# Mutations in a minibinder against 2,3-bisphosphoglycerate-dependent phosphoglycerate mutase

Target sequence: MNYLILVRHGQSRWNLENRFAGWVDVPLSEKGIQEAMDCAEELADMQLDVAFTSKLSRAQETLFLILAKQKKTGIFLHESKKRDEWSYHPERFDDSEIPIYSDEHLNERYYGKLQGQNKQEAKTVYGEEQVFIWRRSYDVQPPGGESLKDTYERTIPYFEEKIMPELEAGKNVVIAAHGNSLRSVVKYIENISDEDIPKLELATGKPLYYQFVKGKFIKEE

Starting binder sequence: MSRKERIKEVAKEVAELIRKSGSPEAVEEIFRLMENLEDASKLMVLLRVKEKYKDVSQEVINEAIKELMKYLREKEEKEDGNDD

Folding the sequences together gives this model.
């Protein structure tokens, strides 16, 4: 038995300002930093073996803070051939290290033209009804952006191809990512319907624990 | 039946209901007709009626939209942080 742990990044500056962030790199707020440190304390006694995150800085910040309390050292792996070659050392990925992978398939929902807009201002510009439809429908895209369905369709293949094999190898896996990309993972492992997934609430900085037993996920309360 | 086709079908039924009754009591009947739809689909139905069935009472459809949005606003106050 091993664990999958899901963490939505701590509060960002734009969560605090009530603005759509999506693929904009917005840093954690002071509260978000504290949320990540509290999460690190909660996870300190659980051995984490491998970490996955998005390409967005707020998720990476959260993950780095979480890993700061681990006995193993997180080692961030880059996609550049030169950085991979020049970061080599003889004991790479031994029992003292936690490899950290980042991938844009774990990025937050791309909000298109809504990005940067205050949520109340968007209601004034586009109408409250239209904003509700964009935020709470599974399959409706904001202008130039993704629906929740689009996010699911790019996130889940990555989860199956890159993350599941680590779980199958008996590793404790942590994913630090975003509300909608993690909603996609939860939808997949809990078999949540298209109609119910927009209602799922994920608190910033609060770890969700899943036991992985013989290829199945068991949600821990 | 696809969600898009279901919305079109229900919008046609709502428009017919409004044609028969142009009074405030039609609003309750509209919501009863939509009671098995998810919240976003209810809103899509009403917006479609407003946009595609301009012959029906716009006062009734606007009141239905207003009542739905009031309900959704009260429900959503807990969920504003759920984006991102």
């Amino acid at each position: 038995m091993n664990y999958l742990i899901l963490v939505r990044h701590g509060q960002s500056r734009w969560n605090l300002e009530n603005r759509f962030a999506g693929w904009v790199d917005v840093p954690l707020s002071e509260k978000g930093i504290q949320e990540a440190m509290d999460c690190a304390e909660e996870l300190a006694d659980m051995q984490l073996d491998v970490a996955f995150t998005s390409k967005l800085s707020r998720a990476q910040e959260t993950l780095f803070l979480i890993l700061a309390k681990q006995k193993k050292t997180g080692i961030f792996l880059h996609e550049s051939k030169k950085r991979d070659e020049w970061s080599y050392h003889p004991e790479r990925f031994d029992d003292s290290e936690i490899p950290i992978y980042s991938d844009e398939h774990l990025n937050e929902r791309y909000y298109g033209k809504l990005q940067g807009q205050n949520k109340q201002e968007a209601k004034t510009v586009y109408g409250e009804e239209q904003v509700f439809i964009w935020r709470r429908s599974y399959d409706v895209q904001p202008p130039g952006g993704e629906s929740l369905k689009d996010t699911y369709e790019r996130t889940i293949p990555y989860f199956e191809e890159k993350i599941m094999p680590e779980l199958e190898a008996g590793k404790n896996v942590v994913i630090a990512a975003h509300g909608n990309s993690l909603r996609s993972v939860v939808k997949y492992i809990e078999n949540i319907s298209d109609e119910d997934i927009p209602k799922l609430e994920l608190a910033t900085g609060k770890p969700l624990y899943y036991q992985f037993v013989k290829g199945k996920f068991i949600k821990e309360e | 039946m696809s969600r898009k086709e279901r919305i079109k079908e229900v919008a046609k039924e709502v428009a017919e209901l409004i044609r028969k009754s142009g009074s405030p009591e039609a609003v309750e009947e509209i919501f009863r007709l939509m009671e098995n739809l998810e919240d976003a689909s209810k809103l899509m139905v009403l917006l479609r009626v407003k946009e595609k069935y301009k012959d029906v009472s716009q006062e009734v459809i606007n009141e239905a939209i207003k009542e739905l949005m009031k309900y959704l606003r009260e429900k959503e106050e807990k969920e504003d942080g759920n984006d991102d």

All structures and binding changes described here were predicted by computation, and none was observed experimentally.

## The binder's C-terminal tail and helical face

The predicted affinity of the variant carrying E38P, G81E and D83E was about the same as that of the starting design, which remained the parent. Binder Pro38 lay against target Glu195, as the glutamate had, and binder Glu81 kept the backbone hydrogen bond to target Arg8. Binder Asp83 had formed salt bridges with target Lys119, Arg135 and Arg136. The longer Glu83 retained the bridge to Arg135 and reached target Tyr111 with a hydrogen bond, while binder Glu76 exchanged its bridge to target Arg136 for one to Lys123. These gains and losses may have roughly cancelled.

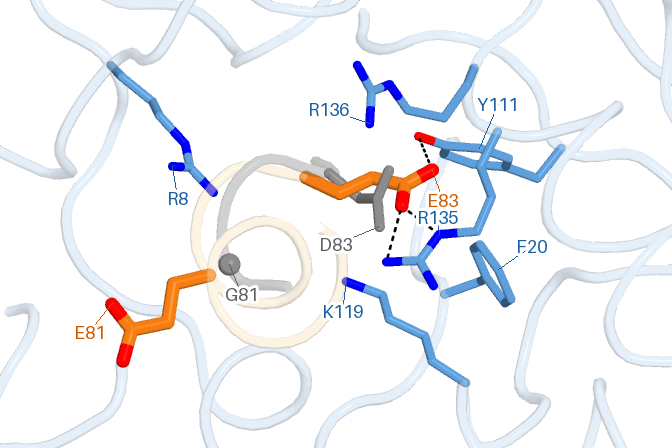
Binder mutations D83E and G81E near target Arg8, Tyr111, Lys119, Arg135 and Arg136, with old side chains in gray, new ones in orange and target residues in blue. Each close-up shows one of several predicted models, with close polar atoms joined by dashes; the discussion ignores those that don't recur across predictions.

The variant with L43A and K78E showed poorer predicted binding and was set aside. Binder Leu43, in helix 3, had rested against target Glu129, Phe132 and Ile133, whereas binder Lys78 had no consistent partner on the target. The variant could not be placed reliably, so its contacts were unknown. Alanine may have been too small to cover this largely nonpolar patch, although the charge reversal at position 78 could also have contributed.

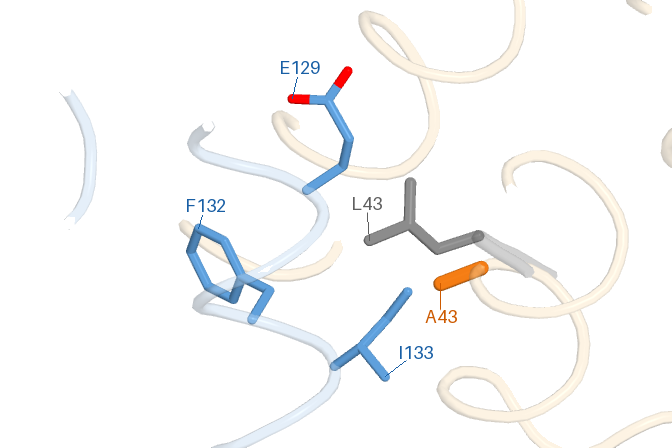
Binder mutation L43A with target Glu129, Phe132 and Ile133.

With E79R present, the binder's hold on the target was predicted to tighten, and this variant became the parent. Binder Glu79, at the start of the tail, had placed a negative charge close to target Glu201. Arg79 formed a salt bridge with that residue instead and hydrogen-bonded to the backbone of target Pro198 and Lys199. Relief of the repulsion, together with the new bonds, probably outweighed the arginine's proximity to the like-charged target Arg136.

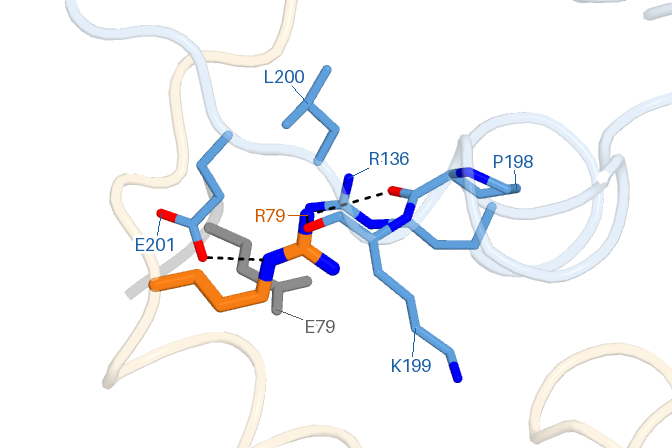
Binder mutation E79R among target Arg136, Pro198, Lys199 and Glu201.

The effect of G81T was to boost predicted binding, and the mutation was carried forward. In the parent, the backbone of binder Gly81 had hydrogen-bonded to target Arg135, while Thr81 only grazed target Asn18, Lys119 and Arg135. Elsewhere, binder Asp83 gained salt bridges with target Arg136 and Arg183, and binder Arg79 lost its bridge to target Glu201. The threonine's own contacts did not explain the gain. Being less flexible than glycine, it may have favored a tail conformation that suited its neighbors.

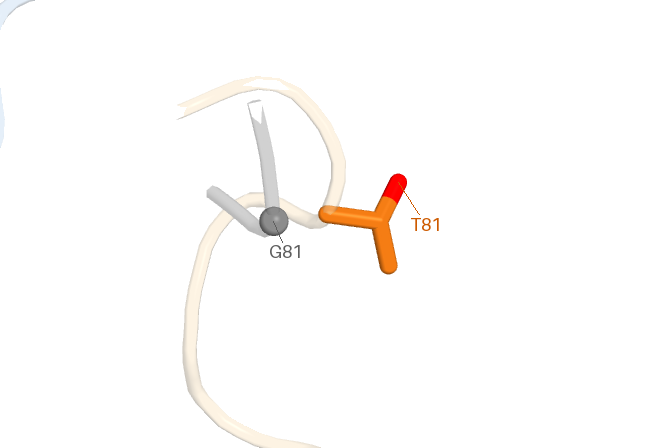
Binder mutation G81T, with no target residue near enough to be drawn.

Next to the parent, the variant with M44R and D80T was predicted to bind better, and both mutations were kept. Binder Met44, in helix 3, had contacted target Ile133. Arg44 preserved that contact, extended to target Val140 and formed a salt bridge with target Asp139, a site well matched to a long aliphatic chain with a charged tip. In the tail, binder Thr80 kept the backbone hydrogen bond to target Glu201 and added a side-chain one, replacing an acid beside that acidic residue. Either mutation, or both, could have produced the gain.

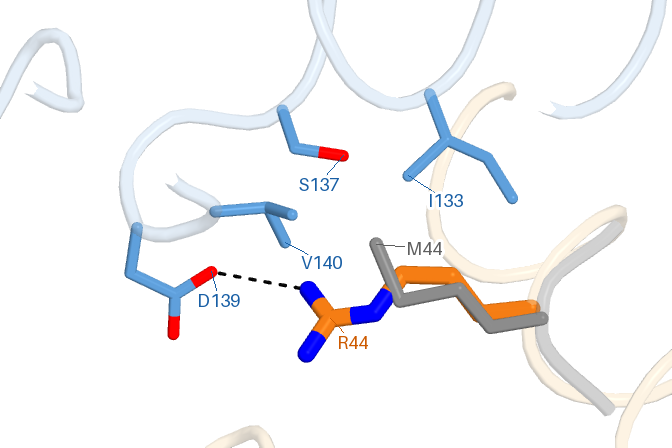
Binder mutation M44R with target Ile133, Ser137, Asp139 and Val140.

## The target's basic pocket and its rim

Following D83R and D84E, the target was predicted to be bound far worse than by the parent, and neither mutation was kept. Binder Asp83 had formed salt bridges with target Arg135 and Arg136. Binder Asp84 had paired with target Lys119, hydrogen-bonded to Asn15 and the backbone of Ala21, and nestled against Glu108 and Tyr111. Neither replacement held a persistent contact, and binder Thr80 also lost its backbone bond to target Glu201. A positive charge was probably unwelcome in so basic a pocket, though the longer terminal residue may also have fitted poorly.

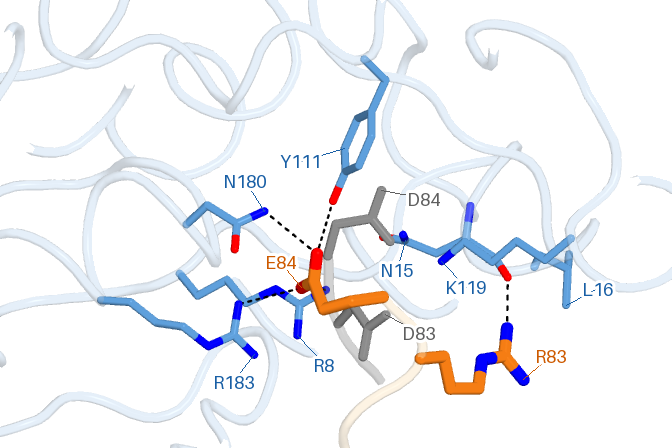
Binder mutations D83R and D84E near target Arg8, Asn15, Tyr111, Lys119 and Arg183, with the parent superimposed on the variant's pose.

The computed affinity of the variant with L43V and N82D increased, making it the new parent. Binder Val43 met the same target residues as the leucine had, namely Glu129, Phe132 and Ile133. Binder Asp82 kept the backbone hydrogen bond to target Arg8 but traded the asparagine's bond to the backbone of target Asn15 for a salt bridge with target Lys119. Binder Met69 also gained contact with target Phe132. Added negative charge in the basic pocket was a plausible cause, but it was not tested apart from the valine.

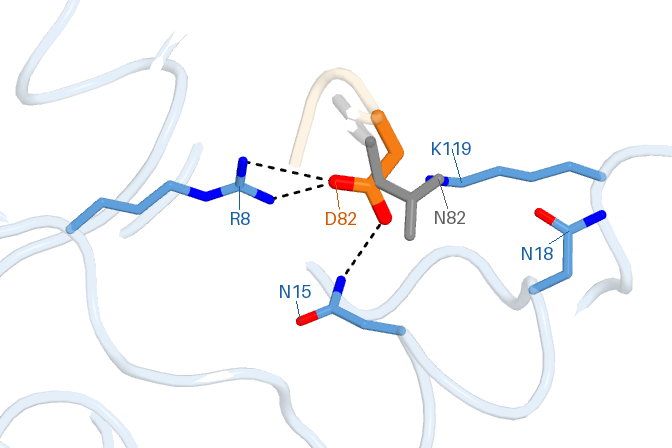
Binder mutation N82D beside target Arg8, Asn15, Asn18 and Lys119.

The variant with R44Q and R79A showed much poorer predicted binding, so the parent was retained. Binder Gln44 still touched target Ile133 but lacked the arginine's contact with Val140 and its salt bridge with Asp139. Binder Arg79 had lain against target Arg136 and Glu201 and bonded to the backbone of Pro198 and Lys199, whereas Ala79 scarcely reached Glu201. Further along the tail, binder Thr81 and Asp82 lost their backbone bonds to target Glu201 and Arg8, respectively. Both arginines may have served as anchors, and their contributions could not be separated.

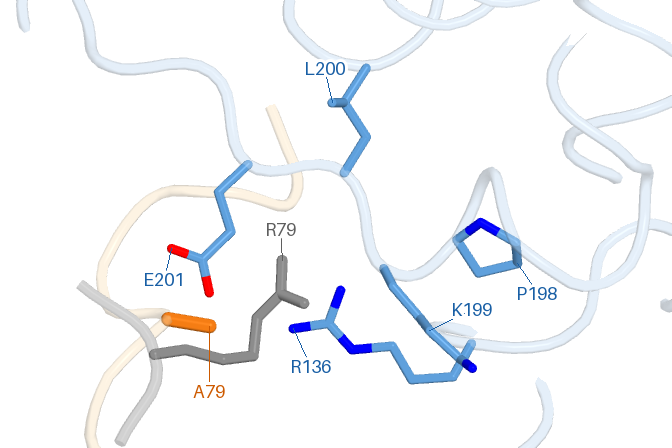
Binder mutation R79A with target Arg136, Pro198, Lys199 and Glu201.

## The edge around target Asp139 and Glu195

With R3A, E38A and S57N present, the binder's modelled hold on the target tightened, and all three were carried forward. Binder Arg3, in helix 1, had formed salt bridges with target Asp139 and Glu195, while Ala3 made only a glancing contact with Asp139. Binder Ala38 stayed against target Glu195, and position 57 had no stable contact as either serine or asparagine. Target Phe132 gained contact with binder Ala40 and lost it with binder Met69. The contacts offered no clear explanation. Removing the acid beside target Glu195 may have helped, and the salt bridges of binder Arg3 appeared dispensable in this combination.

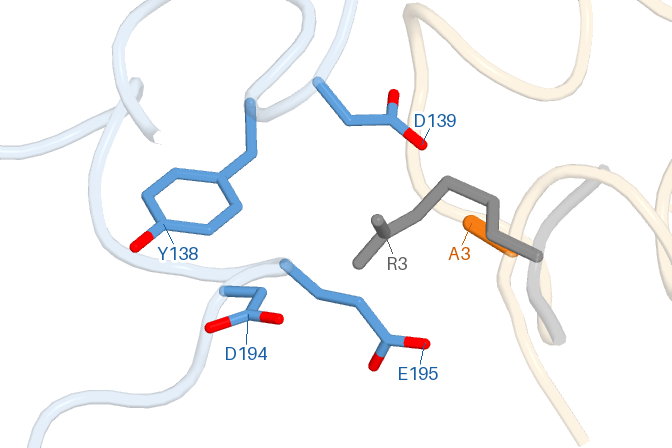
Binder mutation R3A near target Tyr138, Asp139, Asp194 and Glu195.

Together, R44M and T81N reduced predicted binding, and the parent stayed in place. Binder Met44 kept contact with target Ile133 and Val140 but could not form the salt bridge with Asp139. In this parent, binder Thr81 hydrogen-bonded to target Glu201 and sat against Glu201, Leu202 and Ala203. Asn81 preserved all of this except the close packing with Glu201. Binder Ala40 also lost contact with target Phe132. The missing salt bridge was a likely contributor, although the loss of threonine's branched shape could have mattered too.

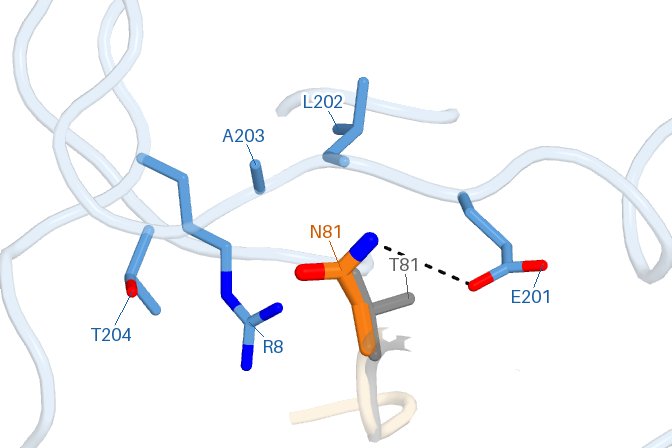
Binder mutation T81N with target Arg8, Glu201, Leu202 and Ala203.

## The target helix around Phe132 and the tip of the binder's tail

Compared with the parent, the variant with V43W and D84E was predicted to bind far worse and was discarded. Binder Val43 had fitted against target Glu129, Phe132 and Ile133, and binder Asp84 had engaged target Asn15, Ala21, Tyr111 and Lys119. No dependable bound arrangement emerged for the variant. Tryptophan may have been too bulky for the space between the helices, and glutamate may have been too long for the aspartate's site.

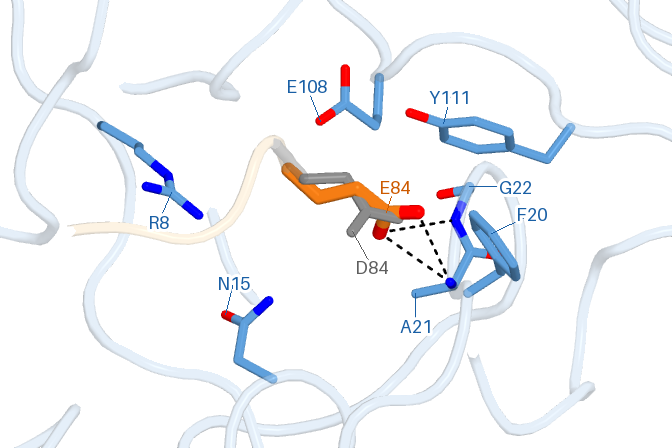
Binder mutation D84E among target Arg8, Asn15, Ala21, Glu108 and Tyr111.

After R44L and D82K, the target was expected to be bound much more weakly than by the parent, and both mutations were dropped. Binder Leu44 retained contact with target Ile133 but not with Val140 or Asp139. Binder Asp82 had formed salt bridges with target Arg8 and Lys119 and a hydrogen bond with Asn15, whereas Lys82 kept only the backbone bond to Arg8. The neighboring binder Asp83 also lost its bridge to target Lys119. The decline was consistent with lost charge pairing at both sites, perhaps compounded by placing a lysine among basic residues.

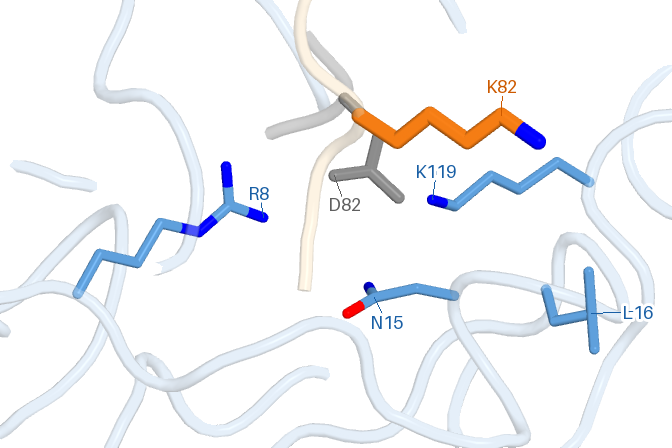
Binder mutation D82K beside target Arg8, Asn15, Leu16 and Lys119.

The predicted affinity of the variant with M69V and D83L decreased sharply, leaving the parent unchanged. Binder Met69, in helix 4, had lain along target Glu128 and Glu129. Binder Asp83 had formed salt bridges with target Lys119, Arg135 and Arg136, with its backbone bonded to Asn180 and Arg183. The variant's position on the target was too uncertain to assign contacts. Leucine offered no charge to this basic cluster, a probable liability, and the shorter, branched valine may also have disturbed helix 4 or its packing.

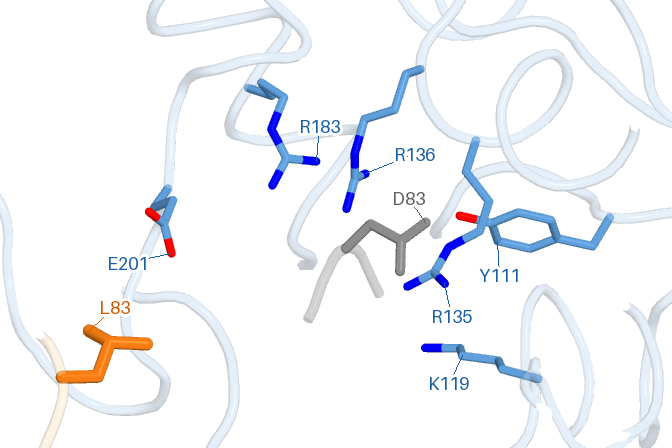
Binder mutation D83L near target Lys119, Arg135, Arg136 and Arg183, with the variant superimposed on the parent's pose.

The L47M variant showed essentially unchanged predicted binding and was not adopted. Binder residue 47, in helix 3, leaned against target Glu129 as either leucine or methionine. The two nonpolar side chains are similar in size and appeared to serve this contact equally well.

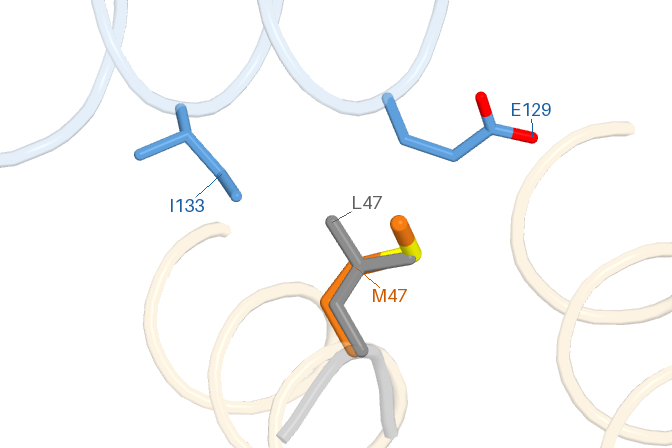
Binder mutation L47M with target Glu129 and Ile133.

With R79I and D84N present, the binder's hold was predicted to loosen greatly, and the parent was kept. Binder Ile79 maintained contact with target Glu201 but not with Arg136. Binder Asn84 only skimmed the pocket, without the aspartate's salt bridge to target Lys119 or its hydrogen bonds to Asn15 and Ala21. Binder Thr80 and Thr81 also lost hydrogen bonds to target Glu201. The mutations removed like-charge pairings, between binder Arg79 and target Arg136 and Arg183 and between binder Asp84 and target Glu108, but any relief apparently fell well short of the interactions lost.

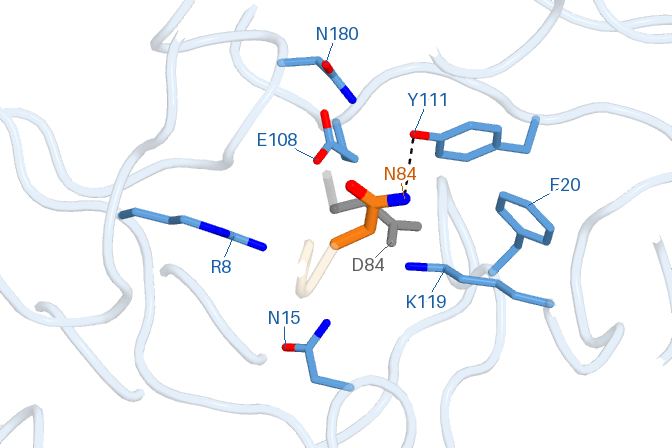
Binder mutation D84N among target Arg8, Asn15, Glu108, Tyr111 and Lys119.

## The interface as a whole

The best design was the variant that introduced R3A, E38A and S57N, which also inherited L43V, M44R, E79R, D80T, G81T and N82D. It was predicted to bind far better than the starting design, and its interface was modelled with confidence.

Best binder sequence: MSAKERIKEVAKEVAELIRKSGSPEAVEEIFRLMENLADASKVRVLLRVKEKYKDVNQEVINEAIKELMKYLREKEEKRTTDDD

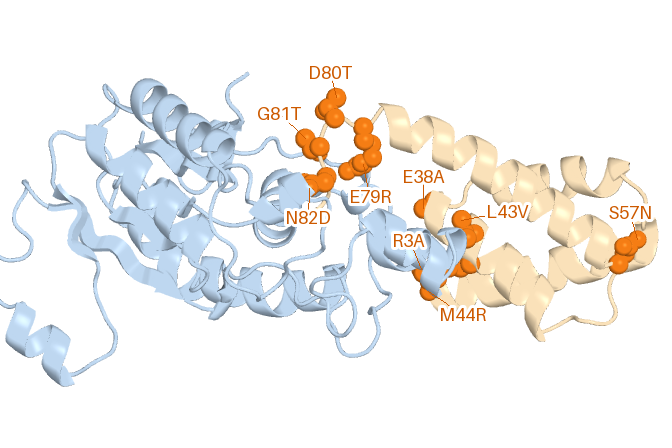
The whole final complex, with the target in pale blue, the binder in pale orange and side chains that differ from the starting design as orange spheres.

The predictions favored an acidic tail tip, with aspartates at binder positions 82, 83 and 84 in the pocket lined by target Arg8, Lys119, Arg135, Arg136 and Arg183. Glutamate appeared tolerable at 83. Every variant with a basic residue at 82 or 83, leucine at 83, or glutamate or asparagine at 84 fared far worse, although each carried a second mutation.

Just before the tip, where the tail passed target Glu201, the preference was for arginine at binder position 79 and threonines at 80 and 81. E79R and G81T were the only gains traced to single mutations. An acid at 79 was less favorable, and variants with alanine or isoleucine there did poorly.

On the helical face, the favored designs covered target Glu129, Phe132 and Ile133 with a medium-sized nonpolar residue at binder position 43, valine or leucine, while variants with alanine or tryptophan lost ground. Binder Ala40, Leu47, Ile65, Met69 and Leu72 supplied the surrounding packing, and binder Arg73 and Glu76 paired with target Glu128 and Arg136, respectively. At binder position 44 the predictions favored arginine, which combined nonpolar contact with a salt bridge to target Asp139. Every variant that replaced it, always alongside another mutation, was predicted to bind more weakly. Charged side chains at binder positions 3 and 38 appeared unnecessary.